# Shaping an antibody Fv against an ArsR family regulator

The surface this antibody covers is a patchwork of helices, loops and a short stretch of strand, with charged and polar side chains among aromatic and aliphatic ones. It belongs to an ArsR family transcriptional regulator from Herbaspirillum, of which the sequence below may be one domain. All structures and binding outcomes here are computed, with no laboratory measurement behind them.

Target: MKRDKALMTDILTTLSTFGTSYGDIEKIQTNLTTQNTPPELIQHHLRLLHDRGLVAVDIHQFWRLTDQGYDVVESGGNLGDAPSDATRKARGFDN

Starting Fv: VH: QVQLQQSGAELVKPGASVKLSCKASGYTLTNNYMNWVRQRPEQGLEWIGWIYFENGETQYNEKFKGKATLTTDTSSSTAYMQLSRLTSEDSAVYFCARGLSFLTFRYWGQGTLVTVSA VL: DIVMTQSPATLSVTPGDRVSLSCRASQSIDDELHWYQQKSHESPRLLIKYASTLQSGIPSRFSGSGSGSDFTLSINSVEPEDVGVYYCQNRNVESVTFGAGTKLELK

This is the structural model for those sequences.
């Protein structure tokens, strides 16, 4: 599956709207801007967001924003680049 | 297409046990919870409990602890519910149900009628 | 446990009527409420998820509203095929409880 940064941002924004502060894949699917996004695609992007430390998940597969995830939503959804460790060290700056 | 196929009707005597099955087909399993729901004649829906396929972890409605025992066979994608020490109060239709995620019952089996009669 | 109280127990209607079914939770469940329809001799069917979101394939005459502890299922113009029992369900991560149901029948 390909990485879709717009979907990653839509997932973060969607999670930020839940009154319970968490949601599972079906609740996320229901509330995404794009209707009927395949659940497998949502799961893939949740894992990518988790890799970035922007979401956390519990044993029942309920997802929530981390503090860093809220920072992204509050900045207007700017994910920035996700460079390799070598590239990140060499640059020394954020995008 | 997701399908939940349940075992056939059971006619049993008081004090017996019965083991019901629910076979899932038609999707790649992620968040693999199977829920069970009882409906007694002319009554509403009662949640019995859930089981997670991969590790067999369960949670039961307190009302059904000691009555129902949930198990799975991951290789056949089948969930089982054993009902113990049956009485006439256990006569009901028993459904299995699940969704794409936890505790949303988008898919339902056809139900299994259990009749407990002397 | 969270108690779900549905009212009325039975609602007799004429095709074309606008109807509303009530579901109340004993404590706040935010929007974690689903509605199901069960027709005679059938398994339940998911109608509304998360209080207000219509499940795919469900006719647009059905709608849901509410949050917190007071929820409503509405049918804009009842059709004969809508006869059945309607259940609400909390989806709180700690427990699952169904309401006792509202039976919708024709006069």
């Amino acid at each position: 599956m390909k990485r879709d940064k717009a979907l990653m941002t839509d997932i973060l924004t969607t999670l930020s709207t839940f009154g319970t502060s968490y949601g599972d894949i079906e609740k996320i699917q229901t509330n995404l801007t794009t209707q009927n996004t395949p659940p497998e695609l949502i799961q893939h992007h949740l894992r990518l967001l988790h890799d970035r430390g922007l979401v956390a998940v519990d044993i029942h597969q309920f997802w929530r924003l981390t503090d860093q995830g809220y920072d992204v939503v509050e900045s207007g959804g700017n994910l920035g680049d996700a460079p390799s460790d070598a590239t990140r060290k060499a640059r020394g700056f954020d995008n | 297409q997701v399908q939940l196929q349940q075992s056939g009707a059971e006619l049993v005597k008081p004090g017996a046990s019965v083991k019901l099955s629910c076979k899932a087909s038609g999707y790649t399993l992620t968040n693999n919870y199977m829920n069970w729901v009882r409906q007694r004649p002319e009554q509403g829906l009662e949640w019995i409990g859930w089981i997670y396929f991969e590790n067999g972890e369960t949670q039961y409605n307190e009302k059904f602890k000691g009555k129902a025992t949930l198990t799975t066979d991951t290789s056949s994608s089948t969930a089982y519910m054993q009902l113990s020490r049956l009485t006439s109060e256990d006569s009901a239709v028993y459904f299995c149900a699940r969704g794409l995620s936890f505790l949303t019952f988008r898919y339902w089996g056809q139900g299994t009628l259990v009749t407990v009669s002397a | 446990d969270i108690v779900m109280t549905q009212s009325p127990a039975t609602l007799s209607v004429t095709p074309g009527d606008r109807v509303s079914l009530s579901c109340r939770a004993s404590q706040s469940i935010d929007d974690e409420l689903h509605w199901y329809q069960q027709k005679s001799h059938e398994s339940p069917r998911l109608l509304i998820k998360y209080a207000s979101t219509l499940q795919s394939g469900i006719p647009s005459r059905f709608s849901g509203s509410g949050s917190g502890s007071d929820f409503t299922l509405s049918i804009n113009s009842v059709e004969p095929e809508d006869v059945g029992v309607y259940y609400c369900q909390n989806r709180n991560v700690e427990s699952v409880t169904f309401g006792a149901g509202t039976k919708l029948e024709l006069k």

Numbering runs sequentially along each chain. Antibody residues are marked VH or VL, and unmarked residues belong to the target. Each mutant is built from and compared with the parent sequence, the best design up to that point.

## VH p.Ser101Ile

What does a branched hydrocarbon do in place of VH Ser101, in CDR-H3? The starting design has no reliable pose, so the serine's partners are unknown.

Predicted affinity falls, and the replacement is dropped. The mutant cannot be placed reliably either, leaving no contacts to explain why.

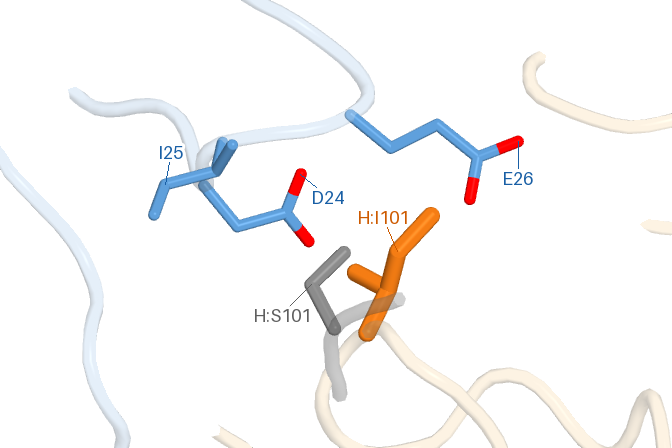
VH p.Ser101Ile near target Asp24, Ile25 and Glu26, with the old side chain gray, the new one orange and target residues blue. Here and below, any dashes link polar atoms that lie close in one sampled model; the description keeps to bonds found in a majority of the models.

## VH p.Leu100Phe and VL p.Arg91Met

What if CDR-H3 gains an aromatic ring while CDR-L3 loses a positive charge? Neither old residue has contacts that can be assigned.

Predicted affinity rises sharply, and this mutant becomes the parent sequence. A defined pose emerges, with VH Phe100 against Pro39 and VL Met91 grazing Asp24. Proline makes a good nonpolar seat for a ring, though this pair alone cannot apportion the credit.

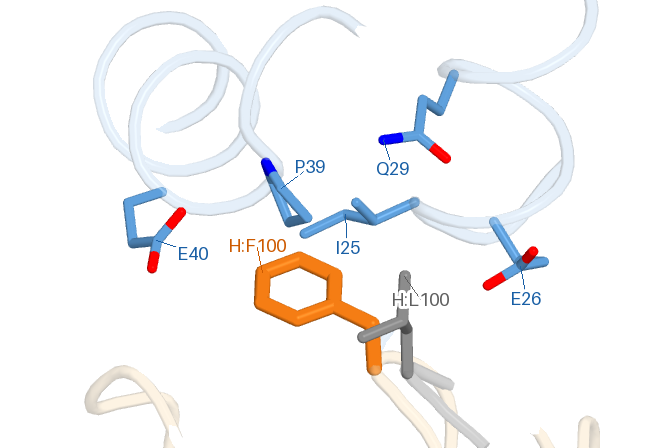
VH p.Leu100Phe beside target Glu26, Gln29 and Pro39.

## VH p.Phe100Leu

What happens when VH Phe100, resting on Pro39, returns to leucine while VL Met91 stays?

The reversal is predicted to impair binding, so phenylalanine remains. Leucine touches Glu26 and Pro39, but VH Thr28 loses Glu40, which VH Tyr27 now meets. The ring probably seats the neighboring loop better. Since a pose survives, VL Met91 appears to contribute too.

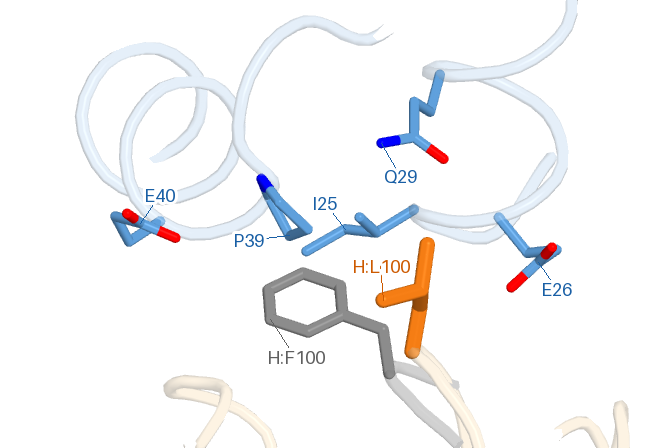
VH p.Phe100Leu beside target Glu26, Gln29 and Pro39.

## VH p.Thr28Ser and VH p.Trp50Gln

How do smaller side chains fare here? VH Thr28 in CDR-H1 lies against Glu40 and hydrogen bonds to it, while VH Trp50 in CDR-H2 leans on His60.

Predicted affinity falls, and neither is kept. The serine only brushes Glu40 and the glutamine finds no lasting partner, although VH Tyr33 reaches Gln61. Losing either the threonine's methyl or the broad indole could be responsible.

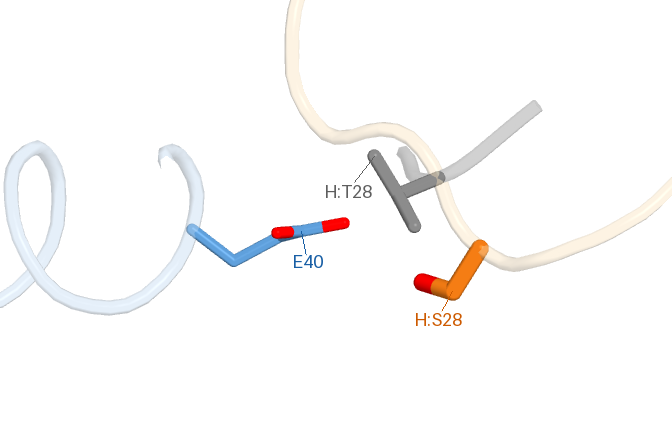
VH p.Thr28Ser next to target Glu40.

## VH p.Tyr33Ala

What comes of trimming VH Tyr33, a CDR-H1 residue that hydrogen bonds to the backbone of Ile59?

The replacement is predicted to improve binding and joins the parent sequence. Alanine makes no persistent contact, but VH Asn31 now settles against Gln61. Removing the ring may let the loop fit more closely, outweighing the lost bond.

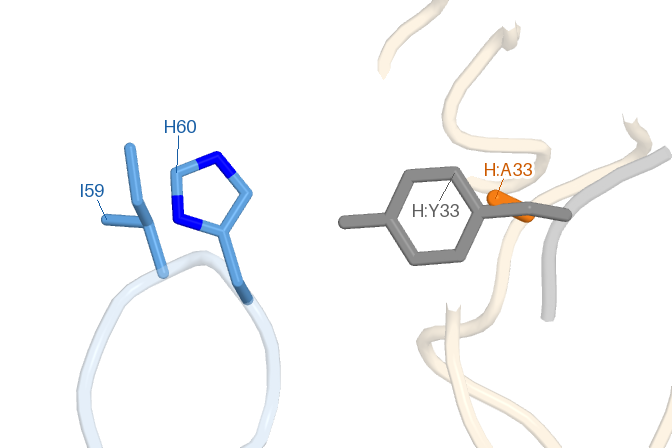
VH p.Tyr33Ala near target Ile59 and His60.

## VL p.Asp31Ser and VL p.Tyr50Leu

What follows from changing the residues around Lys27? VL Asp31 in CDR-L1 forms a salt bridge with it, and VL Tyr50 in CDR-L2 covers Glu26 and Lys27 while hydrogen bonding to Asp24.

Predicted affinity falls steeply, and the pair is discarded. No dependable pose remains. Serine lacks the charge and leucine the ring and hydroxyl, so either could undo the fit to this charged patch.

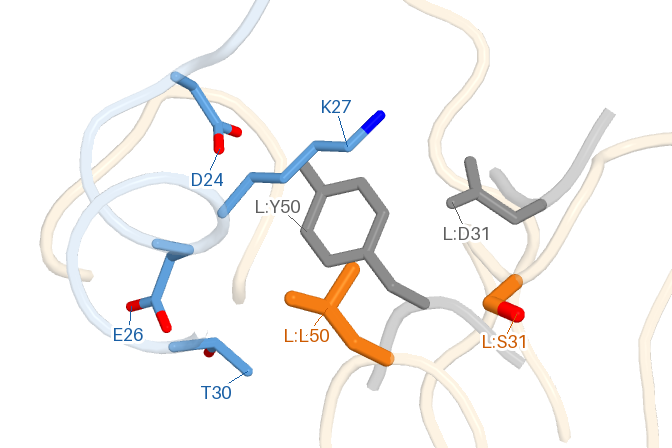
VL p.Asp31Ser and p.Tyr50Leu facing target Asp24, Glu26 and Lys27.

## VL p.Lys49Asn and VL p.Tyr50Trp

And if VL Tyr50 grows while its neighbor shrinks? The tyrosine meets Asp24, Glu26 and Lys27, and the framework residue VL Lys49 lies along Glu26 in a salt bridge.

This combination is predicted to impair binding severely and is set aside. Tryptophan keeps Asp24 and Lys27, but asparagine merely skims Glu26 and Thr30. VH Phe100 picks up Glu26, while VH Thr28 loses Glu40 and VH Arg106 loses Gln29. The missing charge, the larger ring or both may shift the Fv.

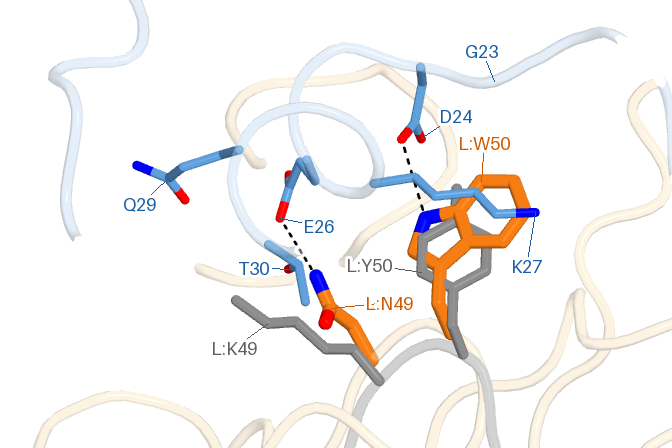
VL p.Lys49Asn and p.Tyr50Trp near target Asp24, Glu26, Lys27 and Thr30.

## VH p.Arg106Ala

What does alanine do at VH Arg106, the CDR-H3 residue that lies against Glu26, pairs with its charge and hydrogen bonds to Gln29?

Predicted affinity falls, so arginine stays. Alanine has no stable partner. VH Phe100 gains contact with Glu26 and VL Lys49 with Thr30, but these apparently cannot substitute for a long, positive side chain.

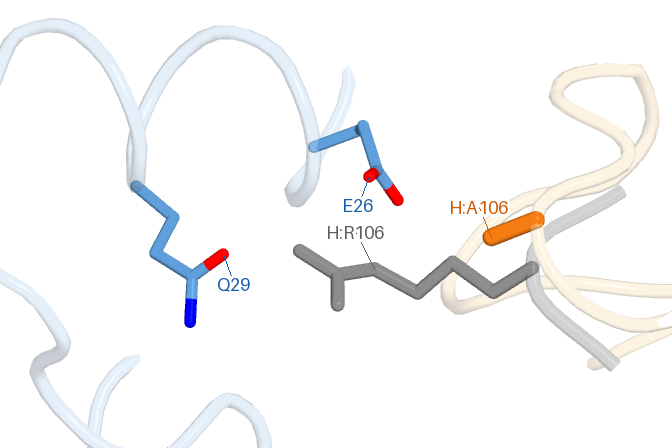
VH p.Arg106Ala near target Glu26 and Gln29.

## VH p.Glu57Leu and VH p.Phe102Trp

How does the target take to more nonpolar surface? VH Glu57 in CDR-H2 just reaches Ile59, and VH Phe102 in CDR-H3 rests on His60 and Gln61.

Predicted affinity rises, and both enter the parent sequence. The new residues keep the same partners, while VH Ser101 gains hydrogen bonds to the backbone of Ile25 and Glu26. The indole may settle CDR-H3, and leucine may suit Ile59 better than a charge does, but their effects are not separated.

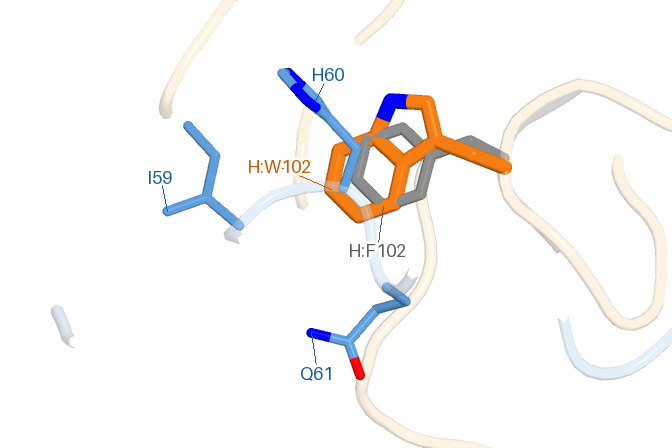
VH p.Phe102Trp beside target Ile59, His60 and Gln61.

## VH p.Asn55Leu

What about VH Asn55, a CDR-H2 residue with no consistent target contact?

Leucine here is predicted to improve binding and is carried forward. It has no regular partner either, but nearby VH Tyr52 now lies against Ile59. The benefit is probably indirect, through the shape of the loop.

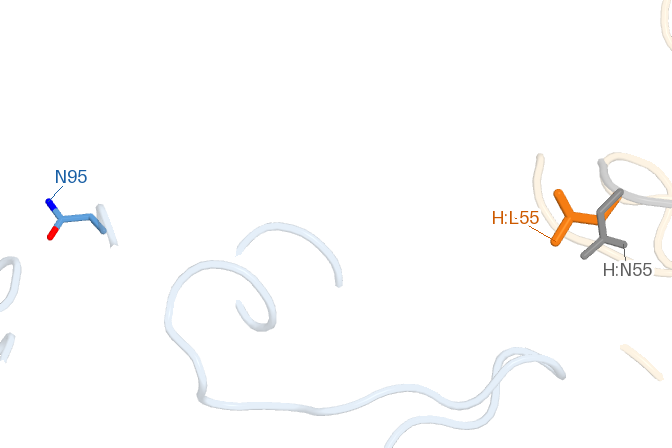
VH p.Asn55Leu shown with target Asn95.

## VH p.Phe100Met and VL p.Tyr50Asn

Can methionine and asparagine stand in for aromatic rings? VH Phe100 sits on Gln29 and Pro39, while VL Tyr50 spans Asp24, Glu26 and Lys27, hydrogen bonding to Asp24.

Predicted affinity drops a long way, and the parent sequence stands. The mutant has no trustworthy pose. A flexible thioether and a short amide both lack a broad, flat face, though the loss cannot be pinned on either.

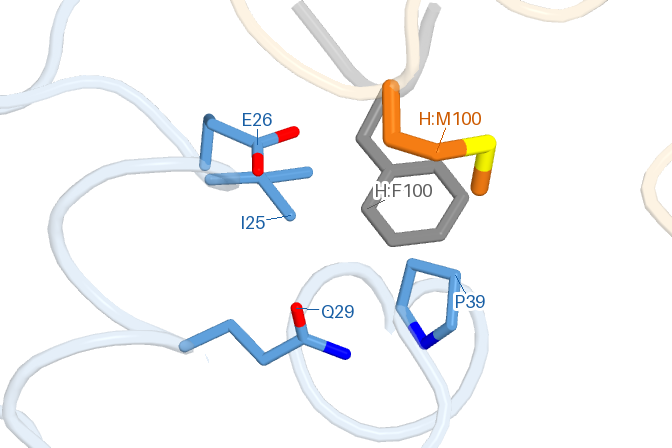
VH p.Phe100Met laid onto the parent's pose, near target Glu26, Gln29 and Pro39.

## VH p.Thr30Val

What does swapping a hydroxyl for a methyl do in CDR-H1? VH Thr30 hydrogen bonds to Arg47 and, through its own backbone, to Gln43.

It is predicted to impair binding greatly, and threonine is retained. Valine touches Ile25, Pro39 and Gln43 without the hydrogen bonds, and VH Leu29 comes away from Pro39, Glu40 and Gln43. The shapes are so alike that the hydroxyl seems to be what holds the loop in register.

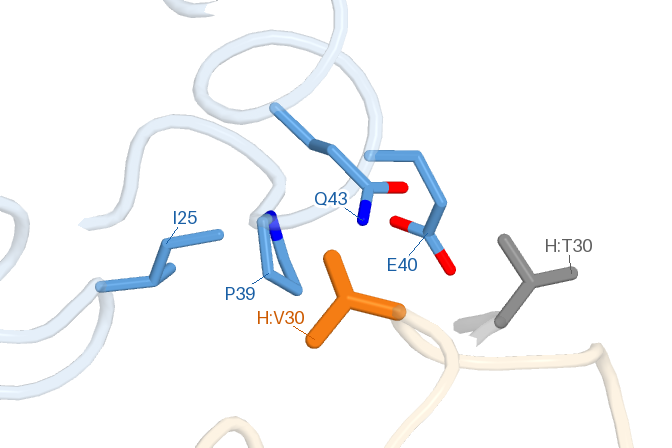
VH p.Thr30Val near target Ile25, Pro39 and Gln43, with the old binder laid onto the new pose.

## VH p.Ser101Asn

How does an amide compare with the hydroxyl of VH Ser101? The serine nestles against Asp24, hydrogen bonding to it and to the backbone of Ile25 and Glu26.

Predicted affinity falls heavily, so serine stays. Asparagine keeps the Asp24 bond and touches Glu26, but the backbone bonds vanish and VH Tyr52 leaves Ile59. The niche probably needs something small as well as polar, which also fits the isoleucine result.

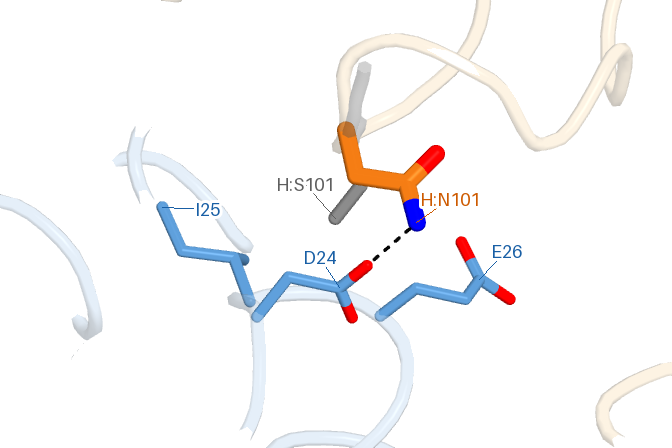
VH p.Ser101Asn beside target Asp24, Ile25 and Glu26.

## VH p.Thr30Tyr and VH p.Phe100Asn

What if one position gains a ring and another gives one up? VH Thr30 bonds to Gln43 and Arg47, and VH Phe100 covers Gln29 and Pro39.

A large fall in affinity is predicted, and neither replacement is adopted. Tyrosine only leans on Gln43, and asparagine keeps just Pro39. VH Ser101 loses its bonds to the target backbone, and VH Tyr52 loses Ile59. Tyrosine's hydroxyl may sit too far out and asparagine may be too small, so either could contribute.

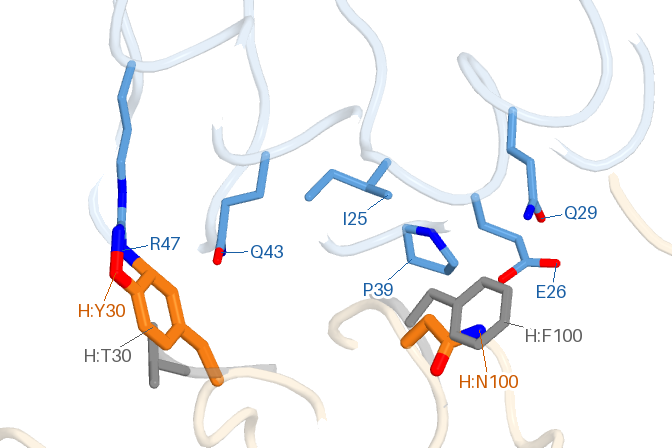
VH p.Thr30Tyr and p.Phe100Asn near target Gln29, Pro39, Gln43 and Arg47.

## VH p.Arg106Glu

What does reversing the charge do at VH Arg106, partner of Glu26 and Gln29?

Predicted affinity falls sharply, and the mutant is left behind. The new glutamate sits close to Glu26. VH Trp102 gains Ile59, but VH Leu29 loses Pro39, VH Thr30 its bond to Gln43, and VH Tyr52 its hold on Ile59. Alanine simply removes an attraction, whereas glutamate likely adds repulsion.

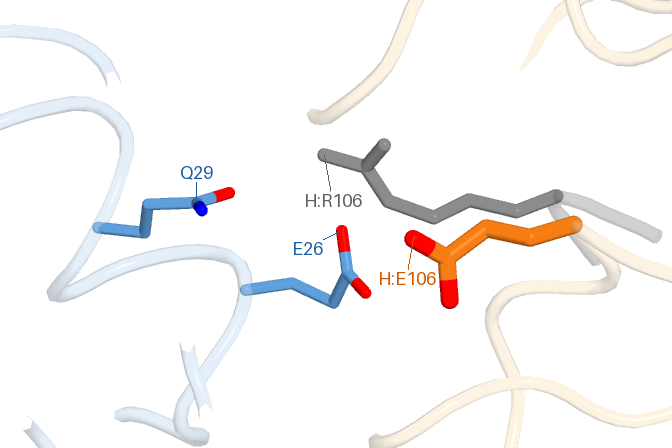
VH p.Arg106Glu near target Glu26 and Gln29.

## VH p.Tyr52Arg

How does arginine serve in place of VH Tyr52, the CDR-H2 ring lying against Ile59?

It is predicted to impair binding, so tyrosine stays. Arginine trades the packing for a hydrogen bond to the Ile59 backbone. Covering this hydrophobic residue seems to be worth more.

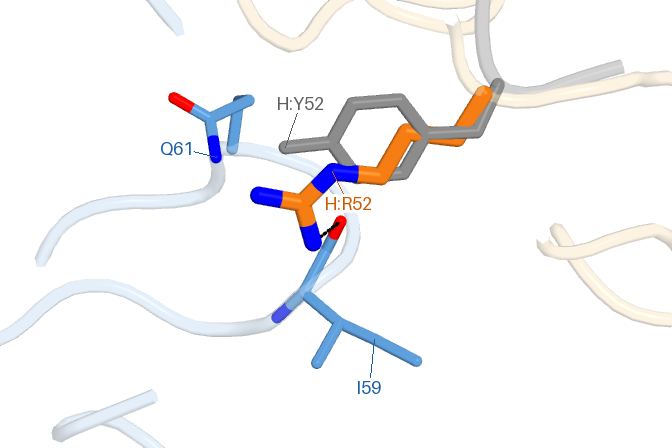
VH p.Tyr52Arg near target Ile59 and Gln61.

## The resulting design

The best design is the parent sequence established by VH p.Asn55Leu. It also carries VH p.Tyr33Ala, p.Glu57Leu, p.Leu100Phe and p.Phe102Trp, plus VL p.Arg91Met. Its predicted affinity is far above that of the start, and its interface is modelled with confidence.

Final Fv: VH: QVQLQQSGAELVKPGASVKLSCKASGYTLTNNAMNWVRQRPEQGLEWIGWIYFELGLTQYNEKFKGKATLTTDTSSSTAYMQLSRLTSEDSAVYFCARGFSWLTFRYWGQGTLVTVSA VL: DIVMTQSPATLSVTPGDRVSLSCRASQSIDDELHWYQQKSHESPRLLIKYASTLQSGIPSRFSGSGSGSDFTLSINSVEPEDVGVYYCQNMNVESVTFGAGTKLELK

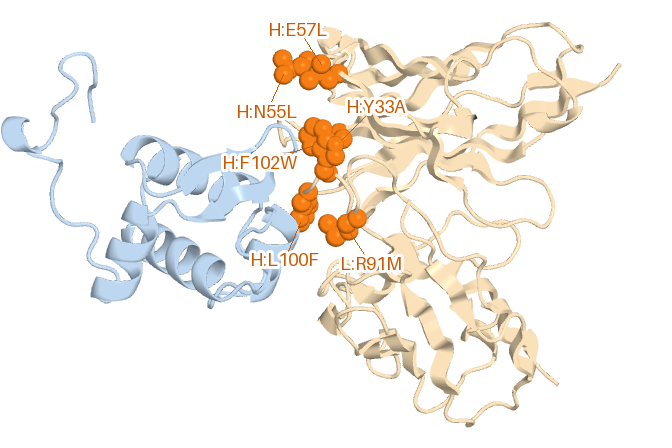
The final complex, with the target pale blue, the binder pale orange and side chains that differ from the start as orange spheres.

## What does this target want from a binder?

Around Asp24, Glu26 and Lys27, the predictions favor matched charges and closely fitted polar groups: positive VH Arg106 facing Glu26, and small VH Ser101 bonding to Asp24 and the adjoining backbone. VL Asp31, Lys49 and Tyr50 complete this patch and look worth keeping, though they are changed only in pairs.

Along the helix from Pro39 to Arg47, they favor the ring of VH Phe100 on Pro39 and the short hydroxyl side chain of VH Thr30 by Arg47, with VH Thr28 and Leu29 alongside.

From Ile59 to Phe62, they favor aromatic and nonpolar cover. In the final model VH Tyr52 and Leu57 meet Ile59, VH Trp50 and Trp102 meet His60, and VL Met91 meets Phe62. Nearby, alanine is preferred to tyrosine at VH 33, and leucine to asparagine at VH 55.

The predictions argue against a negative charge facing Glu26, extra bulk at VH 101, losing the hydroxyl at VH 30, and giving up the ring at VH 52 or VH 100.